# Substitutions in a minibinder against an immunity protein 35 domain

A tyrosine on a short stretch of helix is the landmark of this site on the Immunity protein 35 domain-containing protein from Betaproteobacteria. A leucine sits beside it, a loop with alanines and a glycine follows, and an 86-residue minibinder faces this surface with two helices.

Target sequence, possibly one domain of the protein: MFSTRDKVMDTISRDAAVQIATAKVHELADAAGDDFALTHEVREIEQGWVFFFNSADFVRTGDYLTALAGNGPLMVLRNGTVIMLPSVEPWEEVIAKMPSRQQAQARQNHSA

Starting binder: SKTPEEKFKELWEEYYGKVVKTAYEIVDYLGVDGKEEEAKDALDKKLVRFLKRKSGLPPSEIDDGLEYFAERAHKILFEYIEEKKQ

Modelled complex:
Amino acid sequence: MFSTRDKVMDTISRDAAVQIATAKVHELADAAGDDFALTHEVREIEQGWVFFFNSADFVRTGDYLTALAGNGPLMVLRNGTVIMLPSVEPWEEVIAKMPSRQQAQARQNHSA
Amino acid sequence: SKTPEEKFKELWEEYYGKVVKTAYEIVDYLGVDGKEEEAKDALDKKLVRFLKRKSGLPPSEIDDGLEYFAERAHKILFEYIEEKKQ
């Protein structure tokens, strides 16, 4: 049976998730020699939050010519883990195949 | 072990659908009225950013990979421009 302390340890705030997503997007930009930023869209789901990003110029200006081609979103789980989502499938379908938070908790067999 | 050209061919086949979609979106955005060079330049810029982000190619192969993609993608782009004029 899960304790109250275990539930708190499994849950980050939305603001913490934003910070994690921002750091990941900067890491991806550095690796590509490019400049990316999160858009304003955030979708909260059972497993965590889905974030969308694009070139920094596109986020600032909306100029389609600066938008990244073939770009997918990323997800931050409630425990802070980052999952990159593919662009070739609707991200909603990928999420539907993932275990729920309750299923993921049971599978991990965490001890505190 | 694969030659660079074999890698480029495999990447092209893998990403063909995304390249077509991108070319069509550029043309739909710019229109066909005297914008052919701007469309080509926009496609090249998106292709190089895409290859650097998604291809897994070493830095030394990016320019040759871009040449391989651009030669093929430009045909798609210009054929679509001509189709839209009709």
């Amino acid at each position: 049976m899960f304790s109250t302390r275990d539930k708190v340890m499994d849950t980050i705030s939305r603001d913490a998730a934003v910070q994690i997503a921002t750091a990941k997007v900067h890491e991806l930009a550095d690796a590509a020699g490019d400049d990316f930023a999160l858009t304003h869209e955030v979708r909260e789901i059972e497993q965590g939050w889905v974030f969308f990003f694009n070139s920094a110029d596109f986020v600032r200006t909306g100029d389609y010519l600066t938008a990244l081609a073939g770009n997918g979103p990323l997800m931050v789980l409630r425990n802070g883990t980052v999952i990159m989502l593919p662009s070739v499938e609707p991200w909603e379908e990928v999420i539907a195949k993932m275990p729920s938070r309750q299923q993921a908790q049971a599978r991990q067999n965490h001890s505190a | 072990s694969k030659t660079p050209e074999e890698k480029f061919k495999e990447l092209w086949e893998e990403y063909y659908g995304k390249v077509v979609k991108t070319a069509y979106e550029i043309v739909d955005y710019l229109g066909v009225d005297g914008k052919e060079e701007e469309a080509k330049d926009a496609l090249d810029k998106k292709l190089v950013r895409f290859l650097k982000r998604k291809s897994g190619l070493p830095p030394s192969e990016i320019d040759d990979g871009l040449e391989y993609f651009a030669e093929r993608a430009h045909k798609i782009l210009f054929e679509y421009i001509e189709e839209k004029k009709q």

The structures and outcomes here all come from computer prediction, with no assay behind them. Each design makes substitutions in the running best, initially the starting binder, and is compared with it.

## A to E at position 42

Binder A42, in helix 2, only grazes target L65. Compared with the running best, A to E at position 42 produces looser predicted binding. The glutamate does pack against L65, but putting a charge beside a leucine probably costs more than the contact returns. Alanine stays.

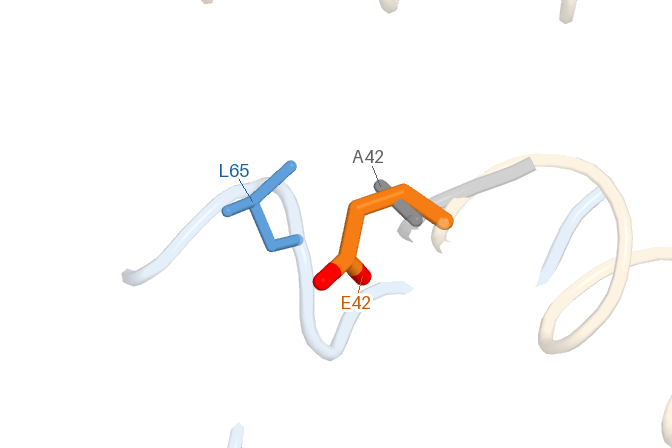
A to E at position 42, with the old side chain in gray, the new one in orange and target L65 in blue. Throughout, dashed lines are the polar contacts of just the one model drawn; the discussion ignores those that don't recur across predictions.

## Y to A at position 29

Binder Y29, in helix 1, rests against target Y64 and L65. The way I see it, Y to A at position 29 is a large loss for predicted binding. The binder can no longer be placed reliably on the target, presumably because a methyl group cannot cover the hydrophobic surface that the ring does. Tyrosine stays.

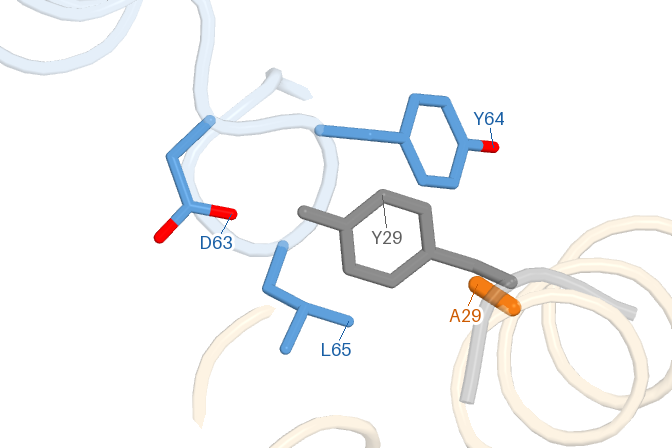
Y to A at position 29, with target D63, Y64 and L65.

## K to D at position 18

Binder K18, in helix 1, lies against target V88. The complex with the binder bearing K to D at position 18 is predicted to be tighter than with the running best. D18 hydrogen bonds to target S87 and contacts G70 and V88. Elsewhere, binder K21 and R53 gain hydrogen bonds to the backbone of target S87 and G70, respectively, and binder F50 meets target A69. A short hydrogen bond acceptor seems to suit the serine and may let both helices settle. This becomes the running best.

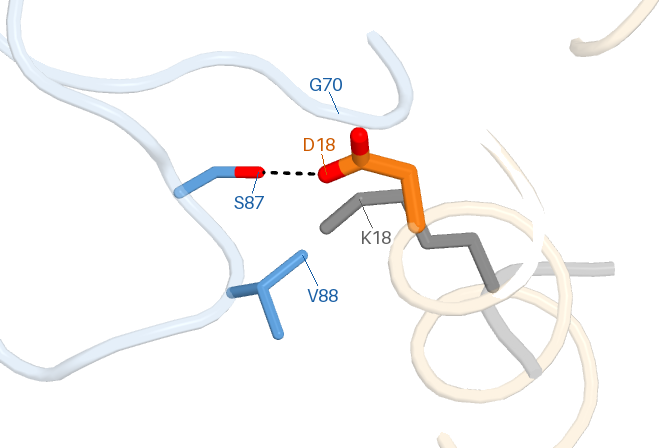
K to D at position 18, with target G70, S87 and V88.

## K to E at position 52

Binder K52, in helix 2, has only marginal contact with target A32. K to E at position 52 produces looser modelled binding than the running best. The glutamate's contact is just as faint, so the contacts don't explain the drop. Lysine stays.

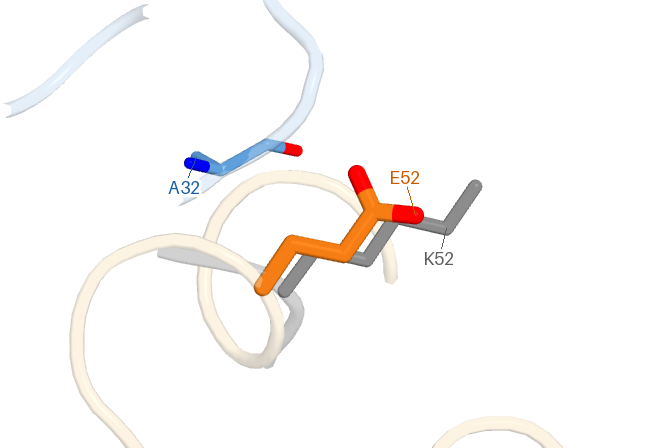
K to E at position 52, with target A32.

## A to S at position 42

Binder A42 still just brushes target L65. As I read it, A to S at position 42 is a non-event for predicted binding. Serine makes the same light contact, suggesting that a small, neutral polar group is tolerated here. The running best keeps alanine.

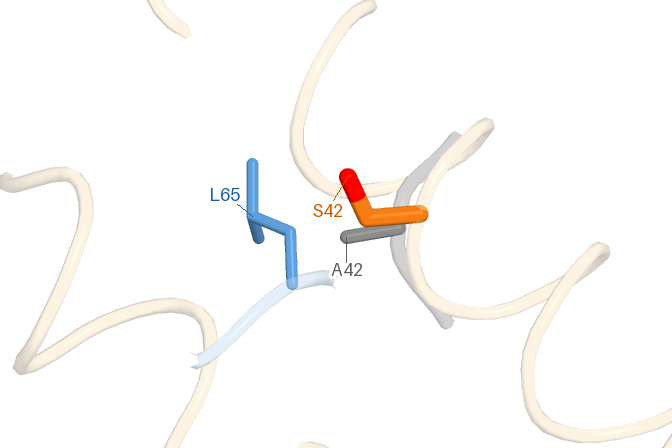
A to S at position 42, with target L65.

## F to R at position 50

Binder F50, in helix 2, covers A69 and G70 in the target's loop. With F to R at position 50, the complex is predicted to be far looser than with the running best.

The arginine hydrogen bonds to the backbone of target G70, and the binder shifts. New contacts appear, including binder L30 with target L65, but binder D18 loses its packing on target G70 and V88, and binder K21 loses its bond to target S87. A long, charged side chain probably cannot lie on this loop as the ring does. Phenylalanine stays.

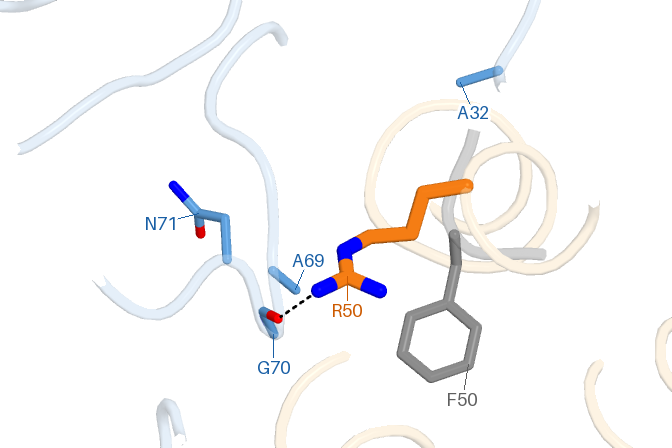
F to R at position 50, with the old binder laid onto the new pose beside target A32, A69, G70 and N71.

## S to M at position 1, Y to K at position 29, A to V at position 42

Binder S1 has no lasting target contact, while Y29 lies on target Y64 and L65, and binder A42 skims L65. Together, these substitutions produce looser computed binding than the running best.

K29 reaches only target Y64, V42 packs against target L65, and binder E25 loses its packing on Y64. I suspect the missing ring, given the alanine result at position 29, but no substitution is isolated here. None is carried forward.

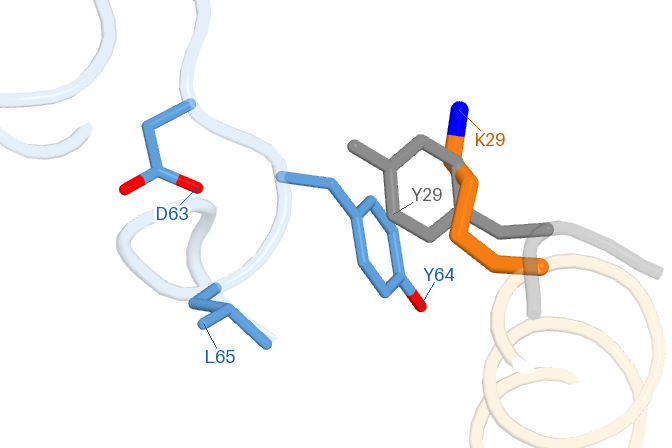
Y to K at position 29, with target D63, Y64 and L65.

## K to N at position 46

Binder K46, in helix 2, hydrogen bonds to the backbone of target Y64 and A67 and lies along Y64, L65 and A69. To my eye, K to N at position 46 is a large loss for predicted binding. No dependable arrangement of the complex emerges. Asparagine is probably too short to reach the backbone carbonyls that lysine's amino group bridges. Lysine stays.

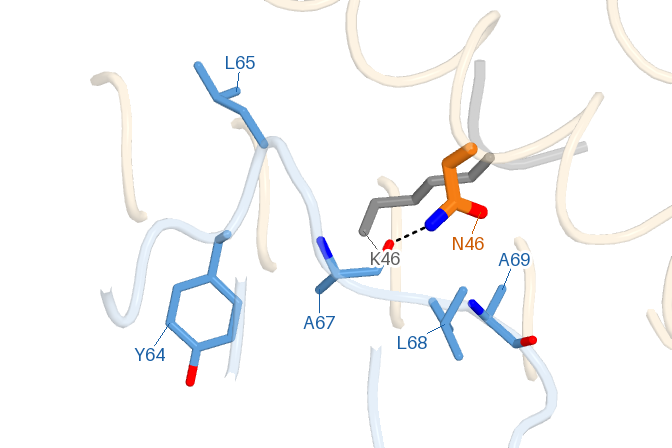
K to N at position 46, with target Y64, L65, A67, L68 and A69.

## K to R at position 7, E to K at position 36, F to M at position 50

Binder K7 in helix 1 and E36 in helix 2 make no consistent target contact, whereas F50 sits on target A69 and G70. The complex bearing all three substitutions is expected to be tighter than with the running best.

M50 rests on target A69, binder K54 gains a hydrogen bond to the backbone of target G70, and R7 and K36 remain unengaged. Flexible, nonpolar methionine may fit the loop better, though the added positive charge could also matter, so the credit cannot be assigned. All three enter the running best.

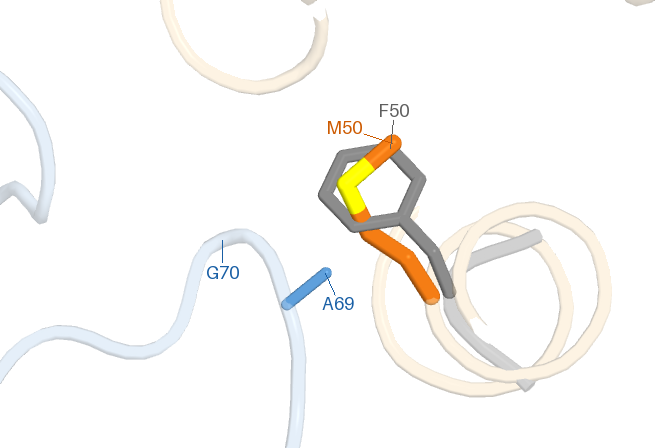
F to M at position 50, with target A69 and G70.

## D to E at position 18, I to L at position 26, R to H at position 49

In helix 1, binder D18 contacts target G70 and S87, and binder I26 touches target Y64. In helix 2, R49 forms a salt bridge with target D34, hydrogen bonds to the T66 backbone and leans on L68. The way I see it, this combination is a large loss for modelled binding.

E18 and L26 preserve their predecessors' contacts, and E18 adds target V88. H49, however, only grazes target A32 and D34, and binder K46 comes off target L65. Histidine is shorter than arginine and mostly uncharged, making the lost salt bridge and backbone bond my leading explanation, though this design cannot prove it. The running best is unchanged.

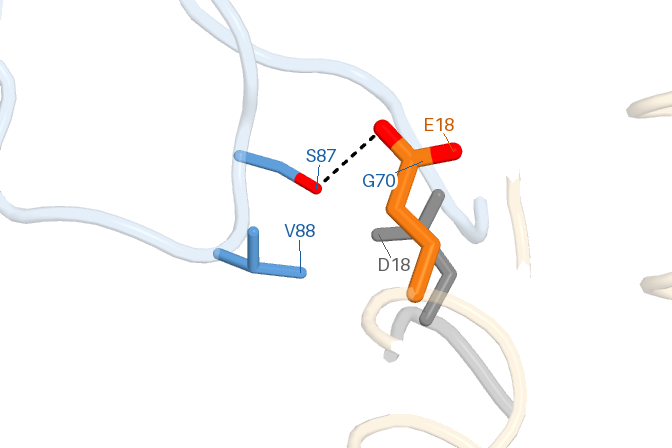
D to E at position 18, with target G70, S87 and V88.

## R to W at position 53

Binder R53, in helix 2, packs against target F36 and L68 and hydrogen bonds to the backbone of A69 and G70. Compared with the running best, R to W at position 53 produces tighter predicted binding.

The tryptophan gives up those hydrogen bonds and nestles among target L28, F36, F53, G70 and N71, while binder K46 loses its packing on target L65. Burying a broad indole ring against a leucine and two phenylalanines likely outweighs these losses. W53 joins the running best.

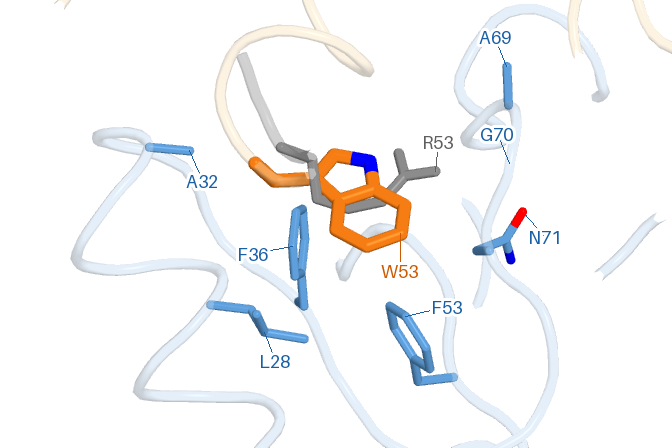
R to W at position 53, with target L28, A32, F36, F53, A69, G70 and N71.

## D to F at position 18

Binder D18 touches target G70 and hydrogen bonds to S87. The complex bearing D to F at position 18 is predicted to be looser than with the running best. The ring contacts target G70, S87 and V88 but cannot make the hydrogen bond, and binder R49 loses its packing on target L68. A polar partner for the serine seems worth more than extra bulk. Aspartate stays.

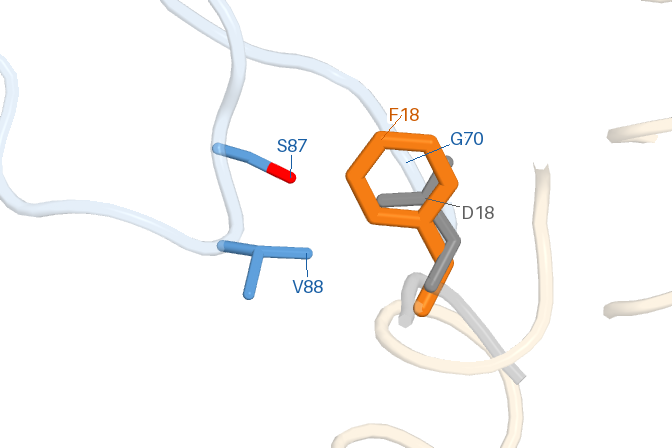
D to F at position 18, with target G70, S87 and V88.

## E to D at position 25, M to E at position 50, K to E at position 54

Binder E25, in helix 1, both hydrogen bonds to and packs against target Y64. In helix 2, M50 covers target A69 and G70, and binder K54 bonds to the G70 backbone. I read these substitutions as a large loss for computed binding.

The binder's placement becomes too uncertain to describe contacts. Aspartate may fall short of the tyrosine, E50 puts charge on a nonpolar contact, and E54 cannot donate lysine's hydrogen bond. Any of these could contribute, and none is kept.

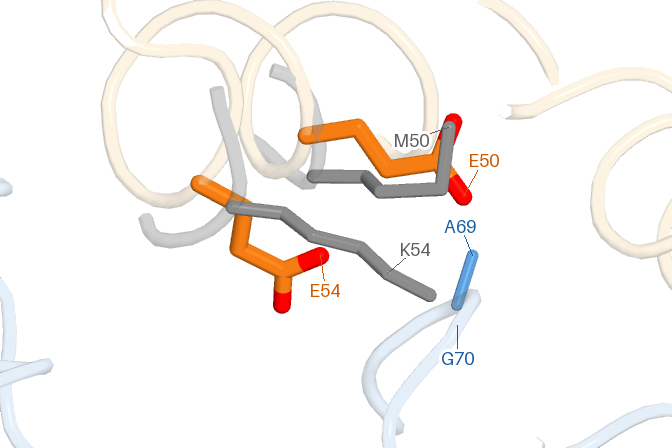
K to E at position 54 and M to E at position 50, with the variant laid onto the earlier design's pose beside target A69 and G70.

## E to L at position 5

Binder E5, early in helix 1, has no persistent contact with the target. E to L at position 5 produces predicted binding about equivalent to the running best. Leucine does not engage the target either, which probably explains the tie. Glutamate stays.

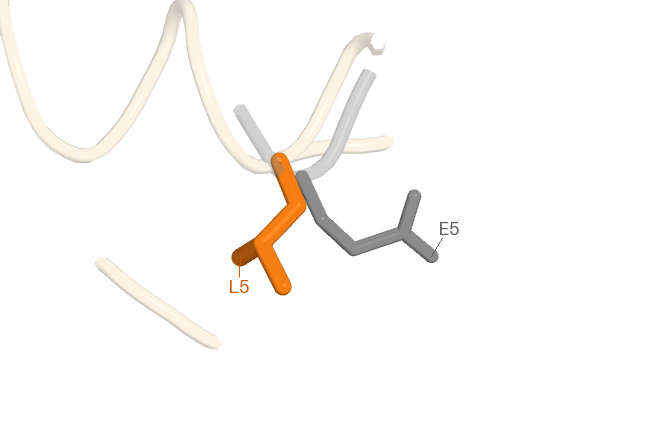
E to L at position 5, with no target residue near enough to draw.

## K to E at position 52, alongside M50 and W53

Binder K52 now packs against target A32. The complex bearing K to E at position 52 is predicted to be little different from the running best. E52 only brushes A32. The same substitution scores worse in the earlier background, so its effect appears to depend on context, in a way the contacts leave unexplained. Lysine stays.

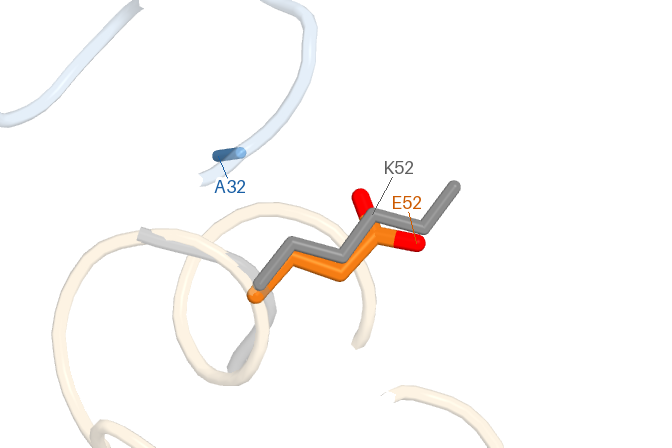
K to E at position 52, with target A32.

## I to M at position 26, Y to V at position 29, K to L at position 46

Binder I26, Y29 and K46 all touch target Y64. Y29 also reaches target L65, and K46 bonds to the backbone of target Y64 and A67. The way I see it, this set is a loss for predicted binding.

M26 has no stable contact, V29 retains only target Y64, and L46 skims the surface without hydrogen bonds. Binder W53 gains a bond to the backbone of target A69 but leaves L28. The grip around the tyrosine probably weakens from several sides, though individual effects cannot be separated. None is carried forward.

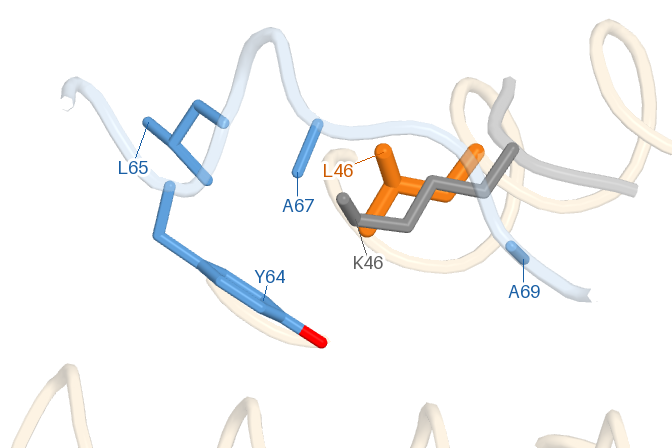
K to L at position 46, with target Y64, L65, A67 and A69.

## The overall best and what this target wants

The best design is the one that introduces R to W at position 53. It also carries R7, D18, K36 and M50, and its predicted binding is far better than the starting binder's.

Final binder: SKTPEERFKELWEEYYGDVVKTAYEIVDYLGVDGKKEEAKDALDKKLVRMLKWKSGLPPSEIDDGLEYFAERAHKILFEYIEEKKQ

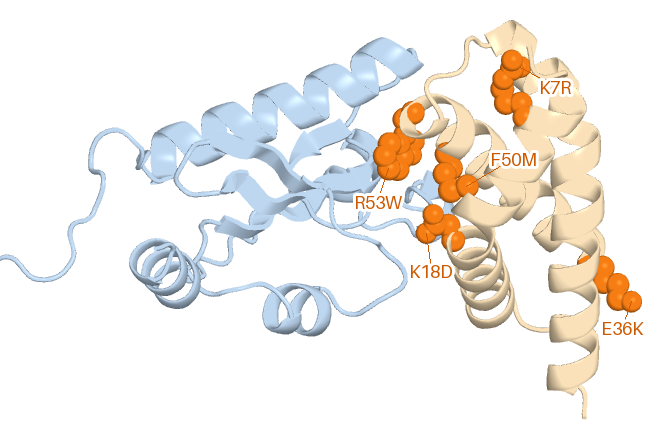
The whole final complex, with the target in pale blue, the binder in pale orange and side chains that differ from the start as orange spheres.

Around target Y64 and L65, the predictions favor a binder with an aromatic Y29 and a K46 long enough to hydrogen bond to the backbone. They also favor a short acceptor, D18, facing target S87, and a large aromatic, W53, against target L28, F36 and F53. Binder position 50 does best with a nonpolar side chain over target A69.

Support for other binder residues comes only from combined substitutions, but it favors keeping R49 for target D34, E25 and I26 for target Y64, and K54 for the backbone of target G70. The predictions also favor a small residue at position 42, and argue against charge at position 50, a bulky hydrophobe at position 18, and shorter side chains at positions 29 and 46.